# Residue replacements in an antibody Fv against a Mucilaginibacter paludis protein

The target is the alkyl hydroperoxide reductase/thiol specific antioxidant/Mal allergen protein of Mucilaginibacter paludis.

Target sequence: MRRIALLNMRQLVLLLFSAATSMLGYAQQVKIITSNQLNSRFKKGEDTTYVVNFWATWCSPCIKELPSFEKLKKHNFIKPVRVILVSTDLRKKDLSYISAFVKKYHLTDDLYLLDEEPADYLSAISSKWTGSLPATLIIKPRKNNRAFYNRPLSYEELVSIIDAD

Starting Fv, with heavy (H:) and light (L:) chains each numbered sequentially: VH: QVQLQQPGAELVQPGTSVRLSCKASGYTFTDAFMHWVKQRPGQGLEWIGEISPRSGYTNYNEKFKTKATLTVDKSSSTAYMQLSSLTSEDSAVYYCTREEVPGSGFDYWGQGTLVTVSA VL: DIQMTQSPASLSASVGETVTITCRASGNINVSVAWYQQKQGKSPQLLVYNNGDLADGVPSRFSGSESGTQYSLKINSLQPEDFGSYYCQHGSSNTFTFGSGTKLELK

The predicted pose of the binder on its target:
């Protein structure tokens, strides 16, 4: 009985070690950025519409709206649309908790973690941002358009905003 | 005016290590990401990994995780890649290249360092 | 994760012709694709990013487009300097994968 239990515990430790190693490799897939690096993505004159979703693993309304943002990728827009998911979770050495959400919800968009405190990024993103989530930034660089929404958005609202002139 | 300066060639022995350098100029080194790319003779491009000079964040192609180590020296605006346990499969041109903004592609490339691993 | 299947492997064309090079991403998702030109003995140069945005200084005869998981680079009215190799690349925040390349040769 104890020798069988010790073998099971040894196998469990090996499985946990393998999972931890996989999660470490997986965690390195979430790129760490600043708000200035994010804003620099939106070069003047681009035809691409950027849909930037600010979320966190602890934000239930953010998680509920994520499928709507993923669904945008299947919509046939006239001009390119890029969905960017930006976590405001506190940076930790191990980013596996964010990567686990990516896997669970099958997120396939550009995924970033803001490496800044709210005092540094709120106004860099929008003067309207109070720090609450969810928040969405929609940018049309060719039109010099930058629209900020500090509330949940439905798929239908997102499509309507993206298609609007 | 952006330049990424690399040594032209390195001749090295199997089983050793080599450290390749990439000196950046003409932009603020910590405002962009540095990438490394391998190209064997007559073959295509292979992404090795990236480093953020600002935060030290690194991300590697799984194929290269035990082969390559990326570092930076902020004070000299220089990126480094160390290749370990060299074999003939490591004989290639190695480019450093800049990603100015996240997702914008690689807009400036070094001239490449030809690494030759010879017996 | 995402693999980039590039075609054709080689392509012969004359100056003044229009050519199209394609990449297909694995999986059922749209990806951000960049395109590079590499002339013999030279470093690659960025042409297009985000599937369709031209890099600085790139002539307007180059254009990128997407349809589903297929991404295309079109070169209108080929010039002598356009012959060389072309690579697509998945260029998202997490992984970067180059296509196998297309050699564009003078007919």
């Amino acid at each position: 009985m104890r020798r069988i239990a010790l073998l099971n515990m040894r196998q469990l430790v090996l499985l946990l070690f393998s999972a931890a190693t996989s999660m470490l490799g997986y965690a390195q897939q979430v790129k760490i950025i600043t708000s200035n690096q994010l804003n620099s993505r939106f070069k003047k004159g681009e035809d691409t519409t950027y849909v930037v979703n600010f979320w966190a693993t602890w934000c239930s309304p953010c998680i509920k709206e994520l499928p709507s943002f993923e669904k945008l990728k299947k919509h046939n827009f006239i001009k390119p649309v890029r969905v960017i998911l930006v976590s405001t979770d506190l940076r930790k050495k191990d980013l596996s908790y964010i990567s686990a959400f990516v896997k669970k919800y099958h997120l396939t968009d550009d995924l970033y973690l803001l490496d800044e405190e709210p005092a540094d990024y709120l106004s860099a993103i929008s003067s309207k941002w109070t720090g609450s989530l969810p928040a969405t930034l929609i940018i049309k660089p060719r039109k010099n358009n930058r629209a900020f929404y500090n509330r949940p958005l439905s798929y239908e609202e997102l499509v309507s905003i993206i298609d609007a002139d | 005016q952006v330049q990424l300066q690399q040594p032209g060639a390195e001749l090295v022995q199997p089983g050793t290590s080599v450290r390749l350098s990439c000196k950046a100029s003409g932009y603020t080194f910590t405002d962009a990401f540095m990438h490394w790319v391998k190209q064997r003779p007559g073959q295509g491009l292979e992404w090795i990994g990236e480093i953020s000079p600002r935060s030290g964040y690194t991300n590697y192609n799984e194929k290269f995780k035990t082969k390559a180590t990326l570092t930076v020296d902020k004070s000299s605006s220089t990126a480094y890649m160390q290749l370990s346990s060299l074999t003939s499969e490591d004989s290639a041109v190695y480019y450093c290249t800049r990603e100015e903004v996240p997702g914008s592609g690689f807009d400036y490339w070094g001239q490449g360092t030809l690494v030759t691993v010879s017996a | 994760d995402i693999q980039m299947t590039q075609s054709p492997a080689s392509l012969s064309a004359s100056v003044g012709e229009t050519v199209t090079i394609t990449c297909r991403a694995s999986g059922n998702i749209n990806v951000s694709v960049a395109w590079y030109q590499q002339k013999q003995g030279k470093s690659p140069q960025l042409l297009v990013y985000n599937n369709g945005d031209l890099a600085d200084g790139v002539p307007s005869r180059f254009s990128g487009s997407e349809s589903g998981t297929q991404y295309s680079l079109k070169i209108n009215s080929l010039q002598p300097e356009d012959f060389g190799s072309y690579y697509c690349q998945h260029g998202s925040s997490n992984t970067f994968t180059f296509g196998s390349g297309t050699k564009l040769e003078l007919k």

All structures and binding effects are model predictions, and experiments might show something different.

Trial 1. L:p.Ser93Arg replaces a CDR-L3 serine whose backbone hydrogen-bonds to target Asp110. For predicted binding, the replacement is very harmful, and the starting design remains the incumbent. The variant cannot be placed reliably on the target, so its contacts are unknown. Arginine may be too long for a site where the binder's backbone approaches a target strand.

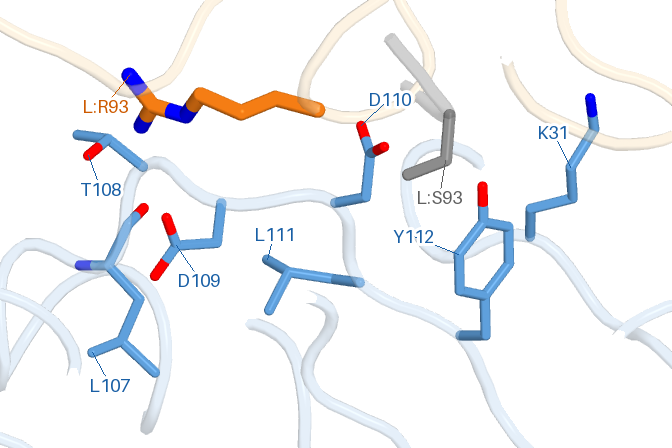
L:p.Ser93Arg is overlaid on the earlier pose, with the old side chain gray, the new one orange and target residues, including Lys31, Asp110 and Tyr112, blue. Here and below, any dashes link polar atoms that lie close in one sampled model; the text counts only contacts that most of the models share.

Trial 2. H:p.Ser55Ile alters a CDR-H2 serine that only grazes target Arg91 and Asp115. With this replacement, engagement is predicted to be greatly enhanced, and the variant becomes the incumbent. H:Ile55 packs against target Ile32, which suggests a favorable meeting of hydrophobic side chains. The H:Asp31 backbone gains a hydrogen bond to target Gln37, H:Tyr57 trades target Val30 and Lys31 for Leu95, and L:Asn50 loses its bond to target Arg41.

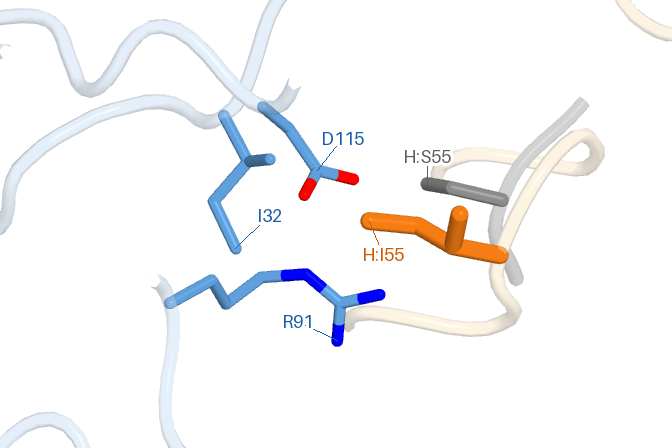
H:p.Ser55Ile is shown with target Ile32, Arg91 and Asp115.

Trial 3. L:p.Val31Asp changes a CDR-L1 valine in marginal contact with target Arg82 and Asp109. With the incumbent as baseline, it sharply lowers predicted affinity and is discarded. The aspartate merely brushes target Lys73 and Arg82, while H:Tyr57 loses target Leu95 and L:Ser93 stops packing against target Lys31. The carboxylate may lose contact with water without gaining a salt bridge in return.

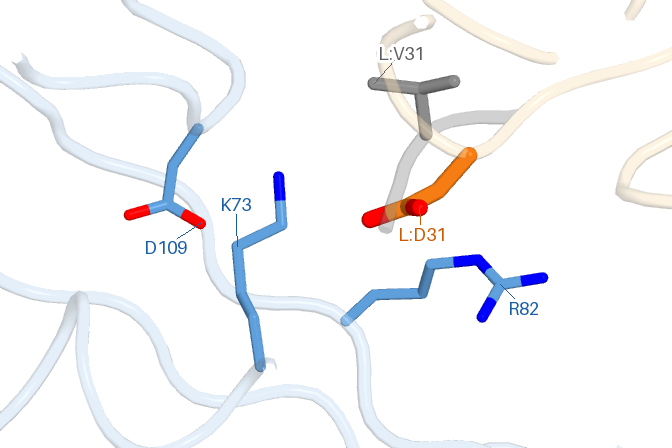
L:p.Val31Asp is shown with target Lys73, Arg82 and Asp109.

Trial 4. H:p.Phe33Tyr adds a hydroxyl to a CDR-H1 ring that rests against target Lys31 and Gln37. The variant's computed affinity appears far lower than the incumbent's, so phenylalanine stays. Tyrosine keeps the target Lys31 contact and hydrogen-bonds to the target Ile32 backbone, but leaves Gln37. L:Ser93 also loses contacts along target Asp110 to Tyr112. Accommodating the hydroxyl may shift the binder at a cost greater than the new bond repays.

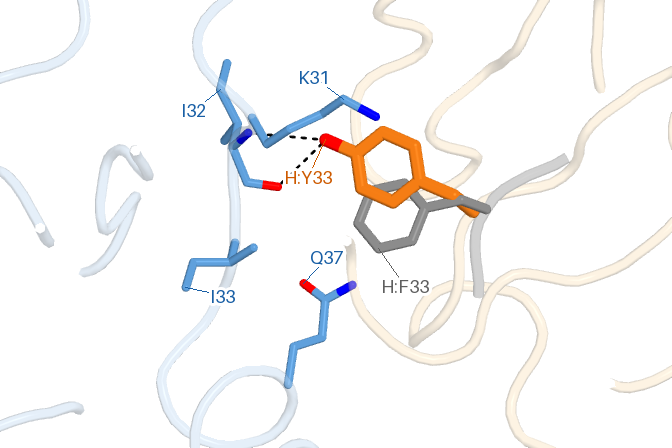
H:p.Phe33Tyr is shown with target Lys31, Ile32 and Gln37.

Trial 5. L:p.Tyr49Asp replaces a framework tyrosine that lightly contacts target Lys43 and Glu46. Introducing it gives essentially no shift in predicted binding, and the incumbent stands. The aspartate forms a salt bridge with target Lys43, and L:Asn30 gains contacts with target Arg82 and Val83, but L:Asn50 loses its hydrogen bond to target Tyr50. The gains and the loss plausibly cancel.

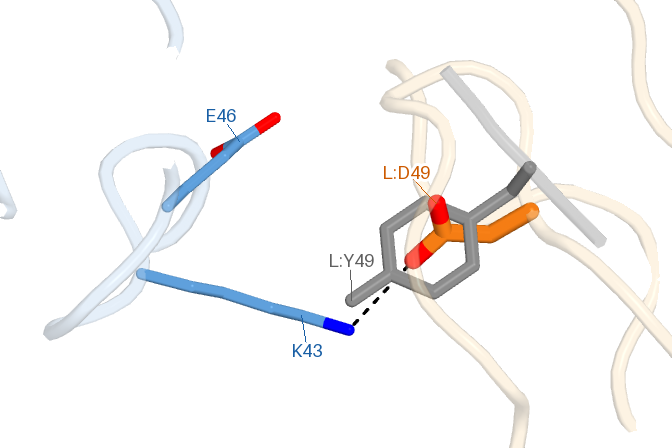
L:p.Tyr49Asp is shown with target Lys43 and Glu46.

Trial 6. H:p.Phe33Lys puts a flexible, positive side chain in place of the ring lying against target Lys31 and Gln37. Predicted affinity decreases steeply relative to the incumbent, which is retained. No dependable binding arrangement emerges. Likely causes are the loss of aromatic packing and repulsion from target Lys31.

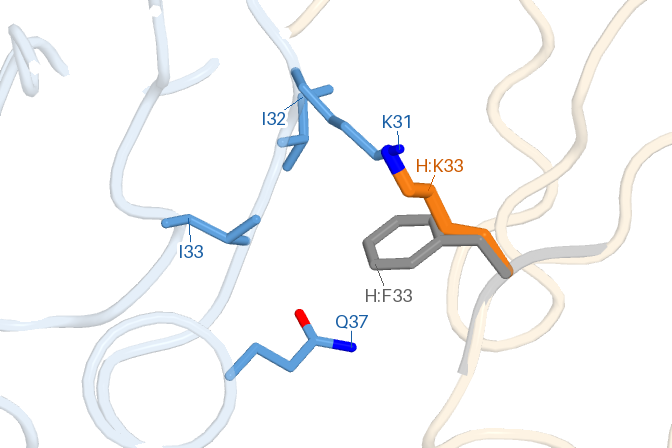
H:p.Phe33Lys is overlaid on the earlier pose beside target Lys31, Ile32 and Gln37.

Trial 7. H:p.Phe33His places a smaller, more polar ring at the same contact with target Lys31 and Gln37. For modelled binding, this is highly detrimental, and it is not kept. The variant's position on the target is uncertain. Together with the tyrosine and lysine results, this suggests that the site favors both the shape and the nonpolar character of phenylalanine.

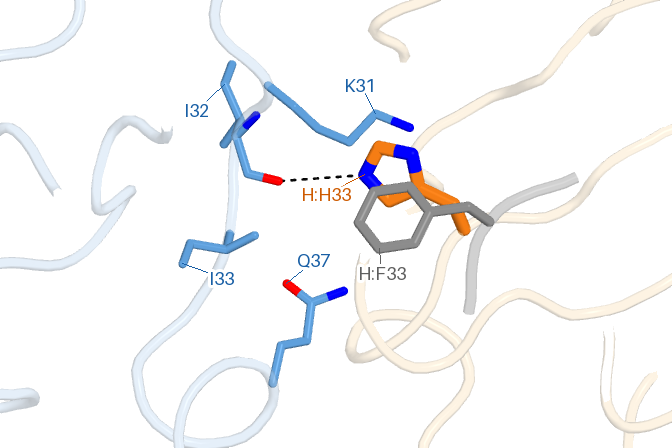
H:p.Phe33His is shown with target Lys31, Ile32 and Gln37.

Trial 8. L:p.Asn50Met replaces a CDR-L2 asparagine that hydrogen-bonds to target Thr48 and Tyr50. If the binder takes on this replacement, its engagement is expected to be severely impaired, so asparagine remains. Methionine only skims target Arg41 and Tyr50, and the H:Pro102 backbone loses its bond to target Arg41. This polar patch probably needs hydrogen bonds that an amide supplies and a thioether cannot match.

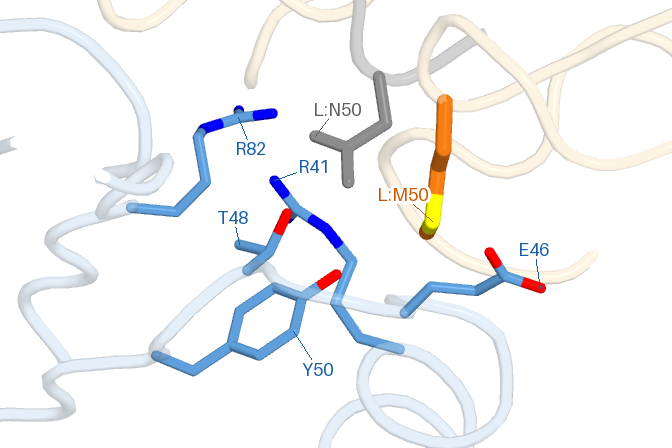
L:p.Asn50Met is shown with target Arg41, Thr48 and Tyr50.

Trial 9. H:p.Ala32Phe enlarges a CDR-H1 alanine that scarcely reaches target Gln37. Against the incumbent, it greatly lowers predicted affinity and is dropped. The modelled complex is too uncertain for contacts to explain the result. One possibility is that the bulky ring distorts the loop carrying the neighboring H:Phe33.

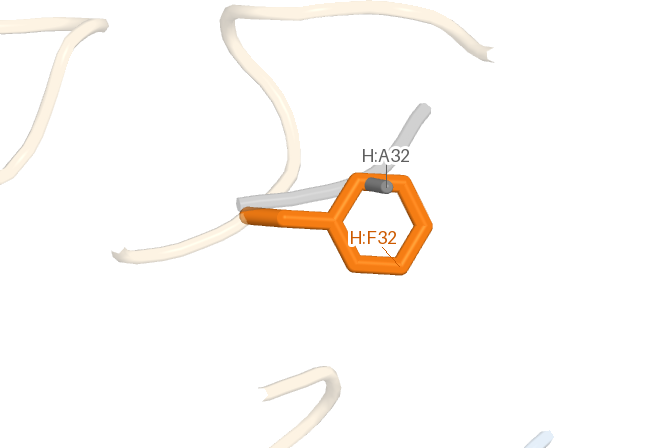
H:p.Ala32Phe is shown with no target residue near enough to be drawn.

Trial 10. L:p.Asn30Phe changes a CDR-L1 asparagine that lies against Lys73 in a target helix. The variant's predicted affinity appears lower than the incumbent's, and it is set aside. Phenylalanine contacts target Lys73 and His75 and adds a backbone-to-backbone hydrogen bond with the former. These local gains do not explain the decline, which may reflect lost packing of H:Tyr57 against target Leu95 and of L:Ser93 against target Lys31.

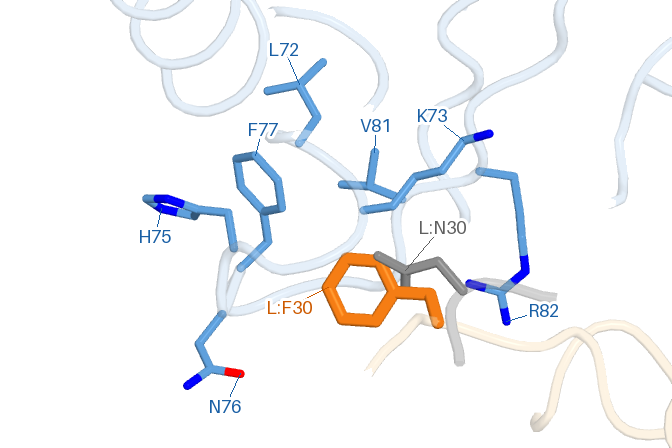
L:p.Asn30Phe is shown with target residues including Lys73, His75 and Val81.

Trial 11. H:p.Pro102Gly replaces a CDR-H3 proline that packs against target Tyr112 and hydrogen-bonds through its backbone to target Arg41. Introducing it brings a large decline in predicted binding, so proline is retained. The glycine backbone bonds to both residues, but the ring's packing disappears, and H:Tyr57 loses target Ile32 and Leu95. Glycine probably loosens a loop that proline holds in shape.

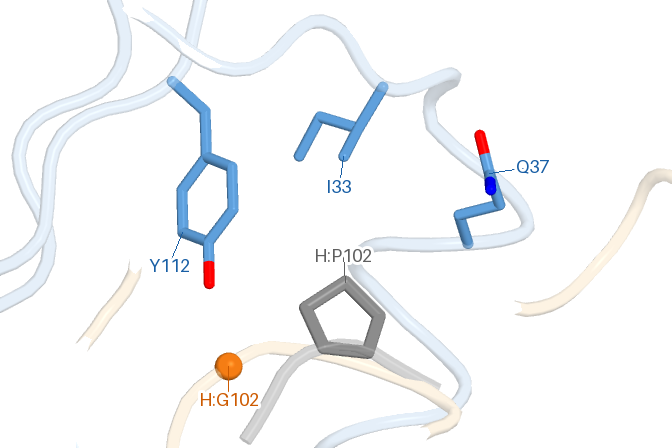
H:p.Pro102Gly is shown with target Ile33, Gln37 and Tyr112.

Trial 12. H:p.Glu50Arg reverses the charge of a CDR-H2 glutamate that forms a salt bridge with target Lys31. With the incumbent as reference, computed affinity decreases greatly, and the replacement is rejected. No reliable placement is found for the variant. Arginine presumably turns an attraction into a repulsion while also adding bulk.

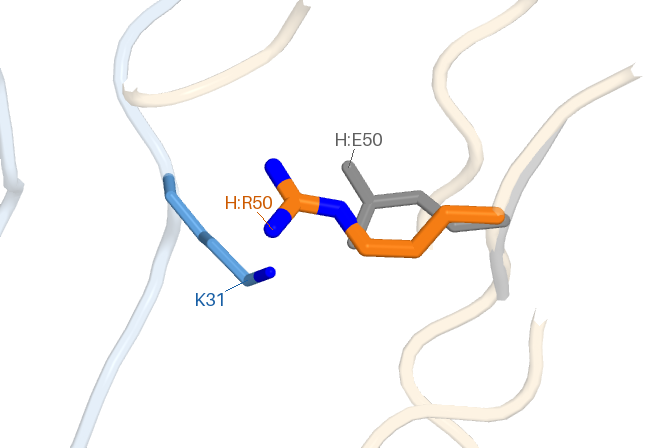
H:p.Glu50Arg is overlaid on the earlier pose beside target Lys31.

Trial 13. H:p.Glu50Gly removes the same side chain from its pairing with target Lys31. For predicted binding, this is harmful, and glutamate stays. Glycine makes no stable target contact, and the CDR-L3 contacts with target Gln29 and Lys31 rearrange. The penalty is smaller than with arginine, consistent with losing a salt bridge without adding a repelling charge.

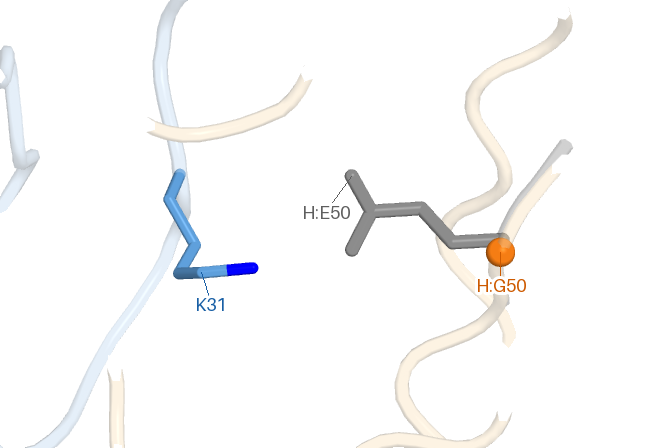
H:p.Glu50Gly is shown with target Lys31.

Trial 14. L:p.Asn51Arg replaces a CDR-L2 asparagine that has no persistent contact with the target. With this replacement, engagement is predicted to be enhanced, and the variant, still carrying H:Ile55, becomes the incumbent. Arginine packs against Pro80 in a target loop. H:Pro102 gains packing against target Lys31 and a backbone hydrogen bond to target Tyr112, while the H:Gly103 backbone bonds to target Arg82. Since the arginine forms no salt bridge, its reach may matter more than its charge.

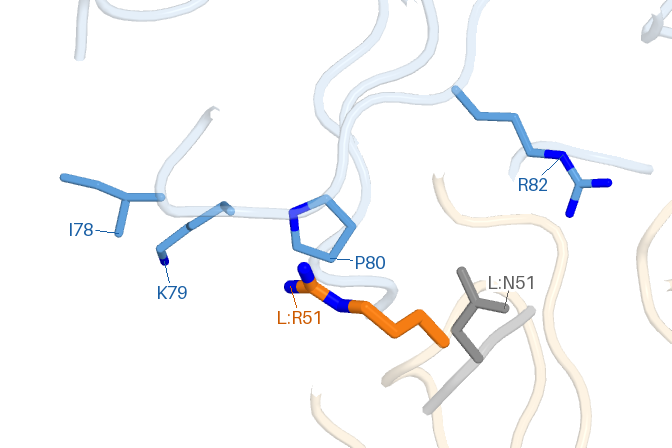
L:p.Asn51Arg is shown with target Ile78, Lys79, Pro80 and Arg82.

Trial 15. L:p.Val31Phe enlarges the CDR-L1 valine, which now packs against target Pro80 and Arg82. The variant's modelled affinity appears lower than the incumbent's, so valine is kept. Phenylalanine contacts target Pro80 and Val81 but leaves Arg82. Hydrogen bonds from H:Pro102 to target Tyr112 and from L:Asn94 to target Asp109 are lost. Taken with the aspartate result, this suggests a preference for a compact, nonpolar side chain.

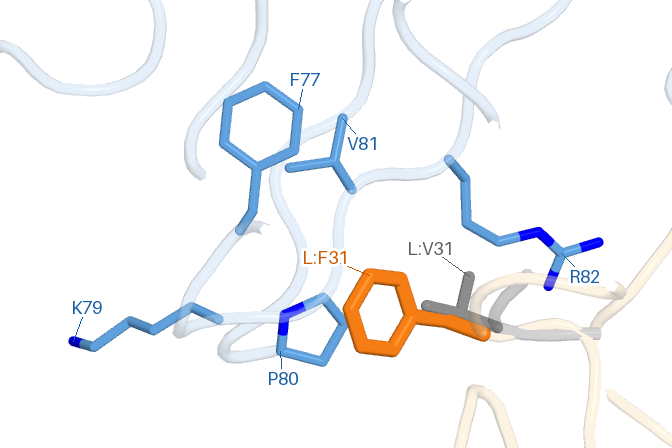
L:p.Val31Phe is shown with target Pro80, Val81 and Arg82.

The best design overall combines H:p.Ser55Ile and L:p.Asn51Arg. It has a confidently modelled interface and is predicted to bind far better than the starting Fv.

Final sequence: VH: QVQLQQPGAELVQPGTSVRLSCKASGYTFTDAFMHWVKQRPGQGLEWIGEISPRIGYTNYNEKFKTKATLTVDKSSSTAYMQLSSLTSEDSAVYYCTREEVPGSGFDYWGQGTLVTVSA VL: DIQMTQSPASLSASVGETVTITCRASGNINVSVAWYQQKQGKSPQLLVYNRGDLADGVPSRFSGSESGTQYSLKINSLQPEDFGSYYCQHGSSNTFTFGSGTKLELK

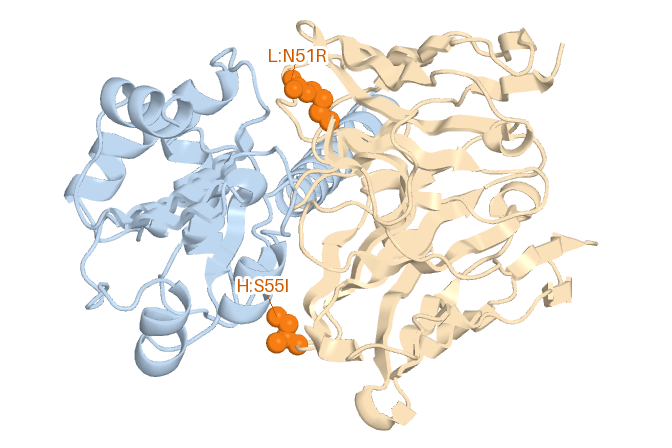
The final complex is shown with the target pale blue, the binder pale orange and the side chains that differ from the start as orange spheres.

The predictions favor a binder that surrounds target Lys31 with the acidic H:Glu50 and H:Glu99 and the nonpolar ring of H:Phe33. They also favor a hydrophobic side chain, H:Ile55, against target Ile32, a long one, L:Arg51, reaching target Pro80, and the rigid H:Pro102 beside target Tyr112. Polar contacts are supplied by the amide of L:Asn50 at target Tyr50 and Arg82, and by the small L:Ser93 along target Asp109 to Tyr112.

The predictions disfavor positive charge in place of H:Phe33 or H:Glu50, more polar rings in place of H:Phe33, and glycine in place of H:Glu50 or H:Pro102. They likewise argue against losing the hydrogen bonds of L:Asn50, putting an acid at L:Val31, or adding bulk at H:Ala32, L:Asn30, L:Val31 or L:Ser93. A new hydrogen bond or salt bridge does not by itself ensure better predicted binding when established contacts are lost elsewhere.